User: An arginine sits on a loop of the SLH domain-containing protein from Bacteroidota, amid a site that an antibody Fv is modelled to cover. How do the two fit together?

The target sequence: MNKYGLIAIKSTQNFKENYSITEIYSRTAQVIFDSKSSQEKSCPKATYLGLCEEGLVKGIPEGKYTRSIDNKAYAVKAIKILKQTSQTLFSPKELWEQLELGNKSHNSQMDVVLALWENGLIVN

The starting Fv: VH: QVQLVQSGAEVKKPGASVKVSCKASGYTFTNYDINWMRQAPGQGLEWMGWILPSDGKAKYADKFQGRVTFTLDTSISTAYMELSRLRSDDTAVYYCARGGDSGLSGFAYWGQGTLVTVSS VL: DVVMTQSPLSLPVTLGQPASISCRSSQSLVSLDGVTYLHWYLQKPGQSPQLLIYKASNRASGVPDRFSGSGSGTDFTLKISRVEAEDVGVYYCMQIYSDPYTFGQGTKLEIK

Here is the predicted structure of the unmutated complex.
């Protein structure tokens, strides 16, 4: 599990309804990374916020938290794969390959998905 | 009950600016985007852009880029649309609408509309 | 930009008869996870638009079952099985997939 997976777990555990999940994510990223570019890396952030807006992360209300449709779609499809093959262990790269996206580069999206999945934070 | 209440009708001269407010209630303001549309008399709906309260950033349709600004005041759950350098073809009803979620996608909640009339 | 094309633009209908409205997008509105970002609205005279159908085929809360949506990809249809007087207004399709979000031109439904 990389640091982006850890941010997703900690943001979920630290969520309070009086605060934006986006603000909680940003504060969590500041604790874990020193650099702004790592804190604000768009693909893992959009993956987490996209799952949140779909109501797929336990304890986080549905809403509109990201402009990204693509990173959300990758994450939702990955969760469908994990639910259909719940006994299979995937690396982030292996799960990304299951999406059949050709030459599109993986940028920590599946690290977020797998961290949440493996820690029981995805809604059944 | 989700409710969006807009400011009242305005009459403006060409070259002026207008600022329309949209006060939201009945939901957590920072959990949903606000979209702005307009409708000229007898014409169809046109999307102007959106603002995402969770990050405070706005996106504008290219047609309006440089003339429109979306802002928020999260302390009073209010979104604003300001359109500058008004022309007569900016005469329209302006709507705010809350964005949808996975369970009710699309724009289910609209403000009542604000008529802006631009005449000399 | 995604162009949304509705037909017909004017739809006079006899009460109790069916109505059908076509909407075509210039590109697919289906995401990788199978969601179709195509929605239908009714604007009754003097009112704000109201959501009828979301994600191509789902009726919004309070919408009668005589309204149905179908289609996928680029071709979509709204059907009214039996038109009632309260159905008068302008129907819009809208895509919320690609910026800028775009509406069809509208279809004005009138009772003949």

Advisor: All structures and binding effects here are computed, and none is measured. Numbering runs sequentially along each chain, without an antibody scheme.

That arginine is target Arg67. The heavy chain covers the target loop from Glu62 to Arg67 and also reaches Thr22 and Glu54. The light chain lies along the target's helical stretch from Ile69 to Lys80.

User: What does heavy-chain Ser102Lys do in CDR-H3?

Advisor: Predicted affinity decreases. The serine rests against target Glu54 and hydrogen-bonds to target Glu62. Lysine might seem suited to these acids, but the design has no reliable pose, so contacts cannot explain the loss. The starting Fv remains the parent, the design on which further mutations are made.

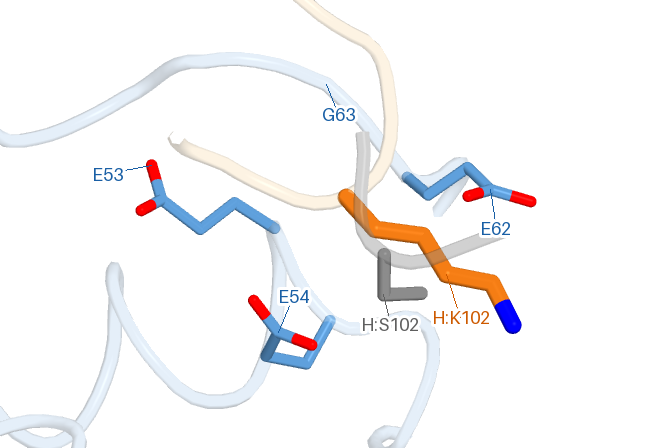
Heavy-chain Ser102Lys, with the old side chain in gray, the new one in orange, and target Glu53, Glu54, Glu62 and Gly63 in blue. Each close-up shows one of several predicted models, with close polar atoms joined by dashes; the discussion ignores those that don't recur across predictions.

User: What about heavy-chain Asp33Gln/Trp50Phe?

Advisor: The pair decreases predicted affinity and is dropped. In the parent, Asp33 of CDR-H1 touches target Lys64, while Trp50 of CDR-H2 lies against target Lys64 and Arg67. The new side chains cannot be placed with confidence. Removing a negative charge beside a lysine may be costly, but either mutation could be responsible.

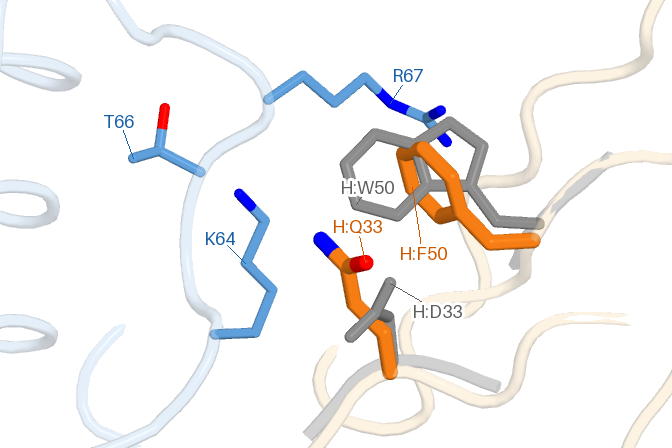
Heavy-chain Asp33Gln/Trp50Phe laid onto the parent's pose, beside target Lys64, Thr66 and Arg67.

User: And heavy-chain Trp50Gln alone?

Advisor: Predicted affinity increases, making this the new parent. Where tryptophan leans on target Lys64 and Arg67, glutamine hydrogen-bonds to Arg67. Heavy-chain Leu52 and Lys59 also come into contact with that arginine, although heavy-chain Ser54 loses its hydrogen bond to target Thr22. A smaller, polar side chain probably gives the arginine both a partner and room to settle against CDR-H2.

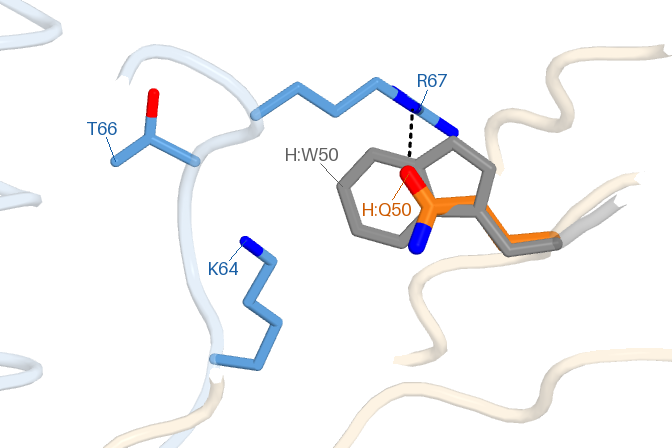
Heavy-chain Trp50Gln with target Lys64, Thr66 and Arg67.

User: How does heavy-chain Asp33Trp/light-chain Leu32Met fare?

Advisor: There is a large decrease in predicted affinity, so the parent stays. The mutations replace the aspartate beside target Lys64 and a CDR-L1 leucine nestled among target Tyr74, Lys77 and Leu101. No dependable pose emerges. Tryptophan may crowd Lys64, and methionine is more flexible than leucine, but their effects cannot be separated.

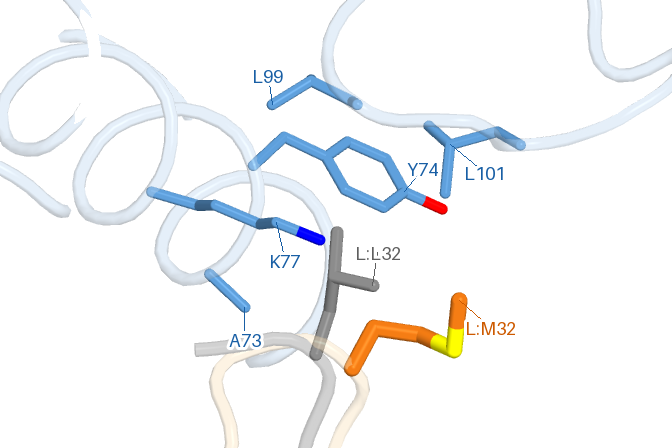
Light-chain Leu32Met laid onto the parent's pose, near target Ala73, Tyr74, Lys77 and Leu101.

User: What happens with heavy-chain Gly103Glu?

Advisor: Predicted affinity is essentially unchanged, and the mutation is not kept. This CDR-H3 glycine has no consistent contact with the target. Glutamate brings a negative charge near target Glu62 and finds no favorable partner; any repulsion apparently costs little.

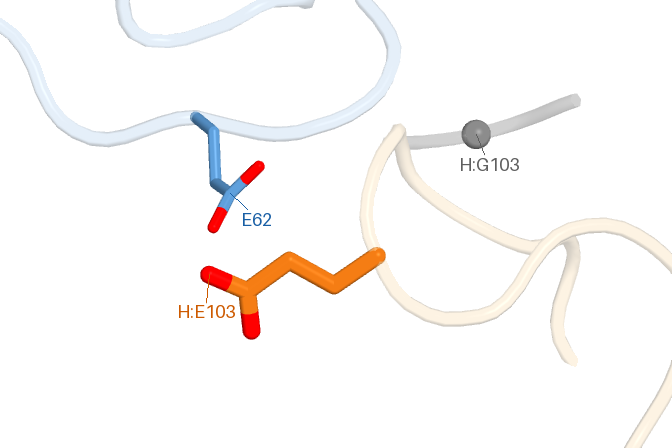
Heavy-chain Gly103Glu near target Glu62, with the parent laid onto the new pose.

User: And heavy-chain Leu104Tyr/light-chain Asp33Tyr?

Advisor: Predicted affinity decreases sharply, and neither mutation carries forward. The leucine, in CDR-H3, has no lasting target contact. The aspartate, in CDR-L1, sits against target Ala73 and Val76 and makes a backbone hydrogen bond with target Lys80. The aromatic rings may be too bulky, but the pose is uncertain and neither can be singled out.

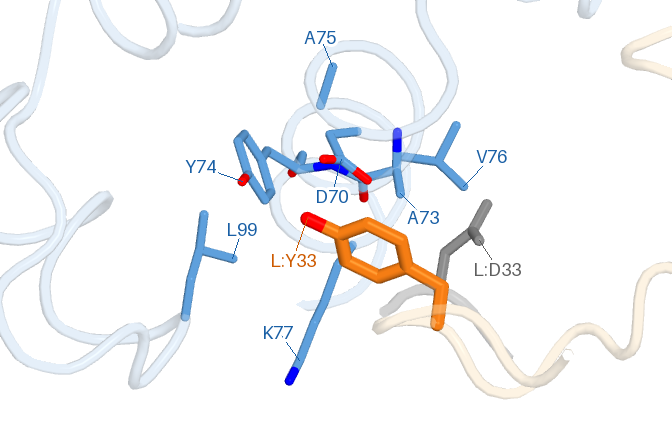
Light-chain Asp33Tyr laid onto the parent's pose, with target residues including Ala73, Val76 and Lys77.

User: What does light-chain Leu32Ile do?

Advisor: It increases predicted affinity and joins heavy-chain Trp50Gln in the parent. Isoleucine keeps leucine's contacts with target Tyr74, Lys77 and Leu101 and adds target Ala73. Elsewhere, heavy-chain Ser102 gains a backbone hydrogen bond with target Glu62. Isoleucine is the same size as leucine but branches closer to the backbone, which plausibly fits this helical surface better.

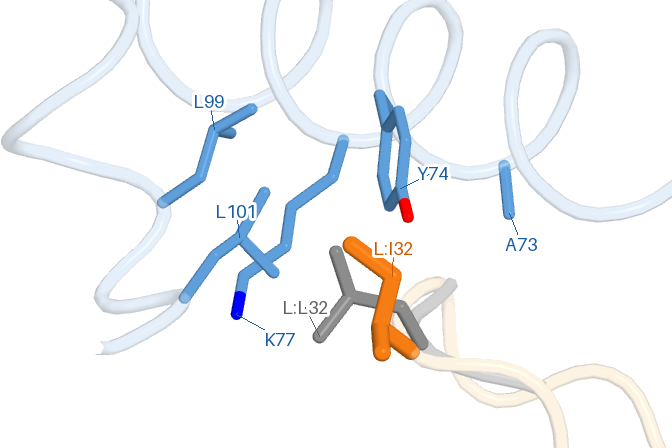
Light-chain Leu32Ile among target Ala73, Tyr74, Lys77 and Leu101.

User: What about heavy-chain Asp55Thr in CDR-H2?

Advisor: Predicted affinity decreases greatly, so the aspartate stays. It only grazes target Thr22, and the threonine design has no trustworthy pose. So faint a contact does not explain so large a loss.

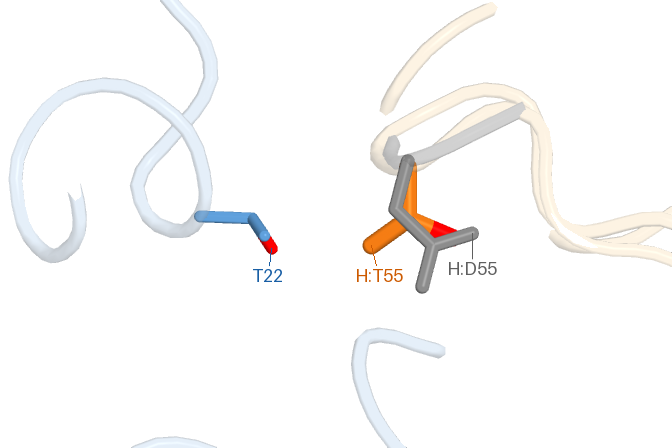
Heavy-chain Asp55Thr laid onto the parent's pose, near target Thr22.

User: And heavy-chain Asp55Ser?

Advisor: Again the decrease in predicted affinity is large, leaving the parent unchanged. Whether serine keeps the light touch on target Thr22 is unclear, since this pose is also unreliable. Serine is unbranched, so threonine's branching cannot account for both results. Both remove a carboxylate, which may support the shape of CDR-H2 or its charge balance.

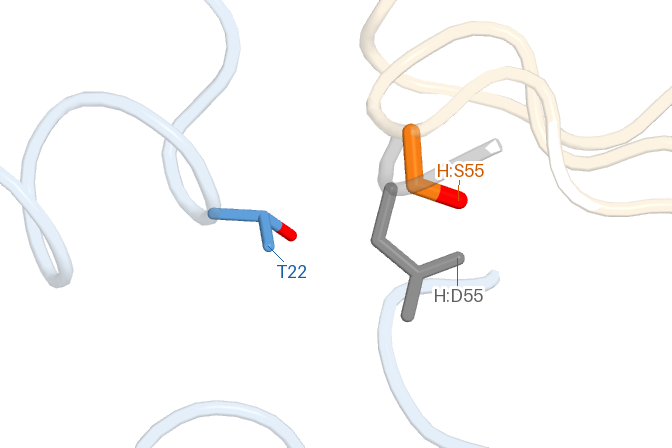
Heavy-chain Asp55Ser near target Thr22.

User: How does heavy-chain Tyr32His/Leu52Tyr compare with the parent?

Advisor: Its predicted affinity decreases, and it is set aside. Histidine in CDR-H1 touches target Gly63, as the original tyrosine does. In CDR-H2, leucine contacts target Thr66 and Arg67; the new tyrosine extends this to target Lys64 and Tyr65 and hydrogen-bonds to the Thr66 backbone. Heavy-chain Gly103 also gains a backbone-to-backbone hydrogen bond with target Gly63. These gains leave the decrease unexplained, showing that added contacts need not improve a design.

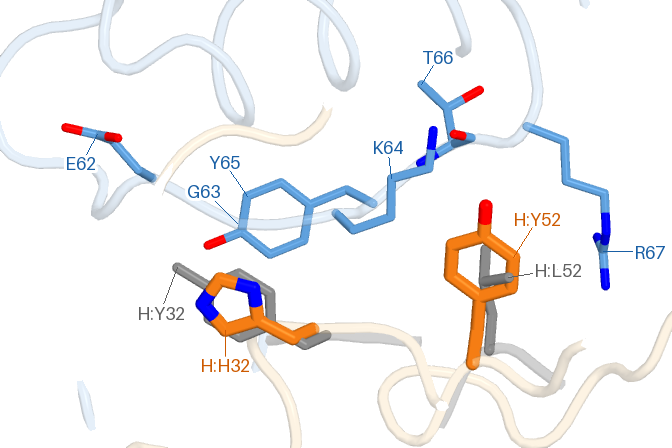
Heavy-chain Tyr32His/Leu52Tyr along target residues Glu62 to Arg67.

User: What about heavy-chain Ser102Lys/light-chain Asp99Glu?

Advisor: Together they increase predicted affinity, and both enter the parent. Lysine trades serine's backbone hydrogen bond with target Glu62 for packing against target Glu54 and Glu62. In CDR-L3, aspartate has no stable contact, while the longer glutamate just reaches target Arg67. Both new residues sit near opposite charges, though no salt bridge appears. Ser102Lys alone decreases predicted affinity in the starting Fv, so the difference could come from Asp99Glu, the mutations already kept, or their combination.

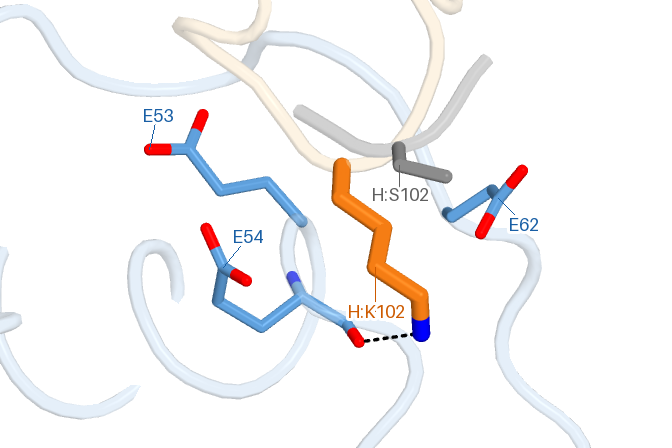
Heavy-chain Ser102Lys with target Glu53, Glu54 and Glu62.

User: What does light-chain Asp33Glu do?

Advisor: Predicted affinity decreases, so the parent keeps aspartate. Glutamate retains the contacts with target Ala73 and Val76 and adds target Lys77. However, the hydrogen bond from heavy-chain Ser54 to target Thr22, present again in this parent, disappears. The longer side chain may nudge the whole Fv out of position.

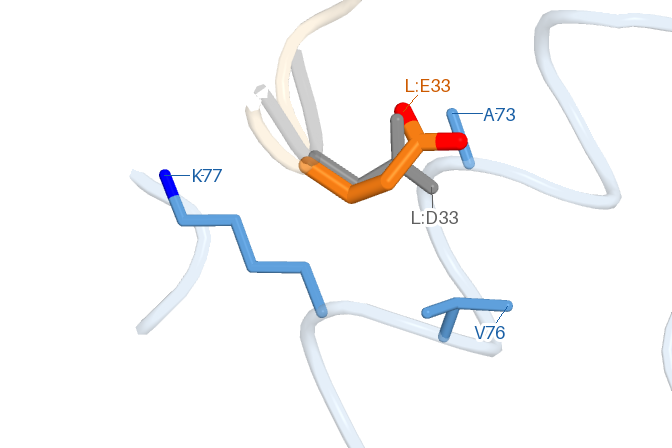
Light-chain Asp33Glu against target Ala73, Val76 and Lys77.

User: And heavy-chain Lys57Trp?

Advisor: A steep decrease in predicted affinity rules it out. This CDR-H2 lysine makes a backbone hydrogen bond with target Arg67, which tryptophan merely brushes. Heavy-chain Gln50 and Ser54 also lose their hydrogen bonds to target Arg67 and Thr22, respectively, and simply rest against them. The bulky ring seems to disturb the polar network across this loop.

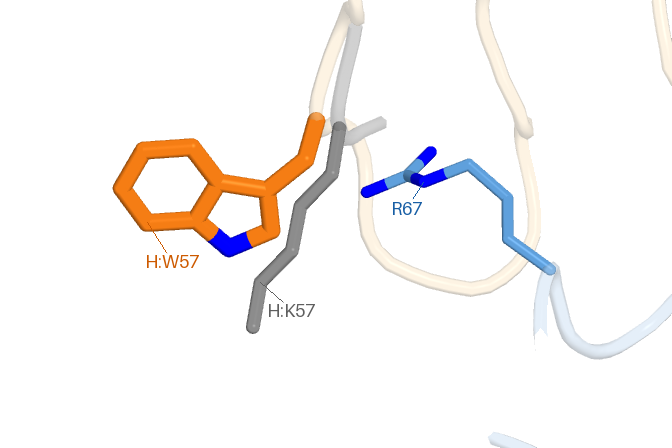
Heavy-chain Lys57Trp beside target Arg67.

User: What happens with heavy-chain Leu104Asp?

Advisor: Predicted affinity increases, and the mutation is kept. Where leucine has no steady partner, aspartate forms salt bridges with target Lys64 and Lys72 and touches target Ile69. Heavy-chain Asp101 also gains a backbone-to-backbone hydrogen bond with target Gly63. Target Glu53 is close enough to repel the new charge, but attraction to the lysines appears to outweigh that.

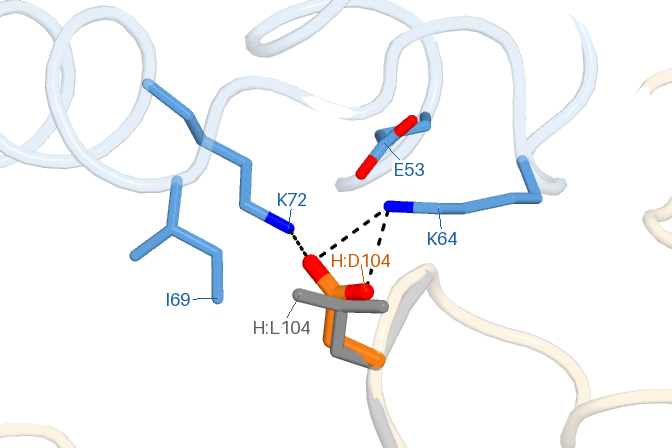
Heavy-chain Leu104Asp with target Glu53, Lys64, Ile69 and Lys72.

User: Which design is best overall?

Advisor: The one carrying heavy-chain Trp50Gln/Ser102Lys/Leu104Asp and light-chain Leu32Ile/Asp99Glu. Its predicted affinity increases greatly over the start, and its interface is modelled with confidence.

Its sequence: VH: QVQLVQSGAEVKKPGASVKVSCKASGYTFTNYDINWMRQAPGQGLEWMGQILPSDGKAKYADKFQGRVTFTLDTSISTAYMELSRLRSDDTAVYYCARGGDKGDSGFAYWGQGTLVTVSS VL: DVVMTQSPLSLPVTLGQPASISCRSSQSLVSIDGVTYLHWYLQKPGQSPQLLIYKASNRASGVPDRFSGSGSGTDFTLKISRVEAEDVGVYYCMQIYSEPYTFGQGTKLEIK

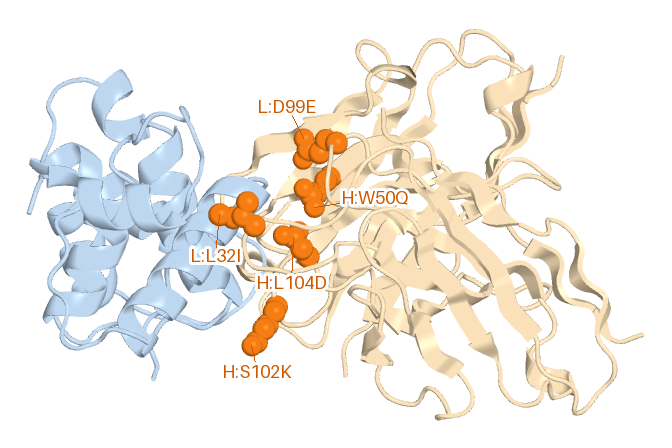
The whole final complex, with the target in pale blue, the binder in pale orange, and side chains that differ from the start as orange spheres.

User: So what does this target want from a binder?

Advisor: Around target Arg67, the predictions favor a modest-sized hydrogen-bonding partner, heavy-chain Gln50, supported by heavy-chain Leu52, Lys57 and Lys59. For target Lys64 and Lys72 they favor a short acid at heavy-chain position 104. Backbone hydrogen bonds from heavy-chain Asn31, Asp101 and Gly103 hold target Gly63 and Lys64. Along the target helix, the favored arrangement has branched, hydrophobic light-chain Ile32 and compact light-chain Asp33, with light-chain Tyr37 and Tyr97 against target Ile69. Heavy-chain Lys102 and light-chain Glu99 are supported only as a pair.

The predictions argue against removing the carboxylate of heavy-chain Asp55, placing tryptophan at heavy-chain position 57, or lengthening light-chain Asp33. Replacing heavy-chain Asp33 or putting tyrosine at heavy-chain position 52 or 104 also looks risky, though that evidence comes only from paired mutations. Overall, they favor well-placed charges, hydrogen bonds and close fit over added bulk.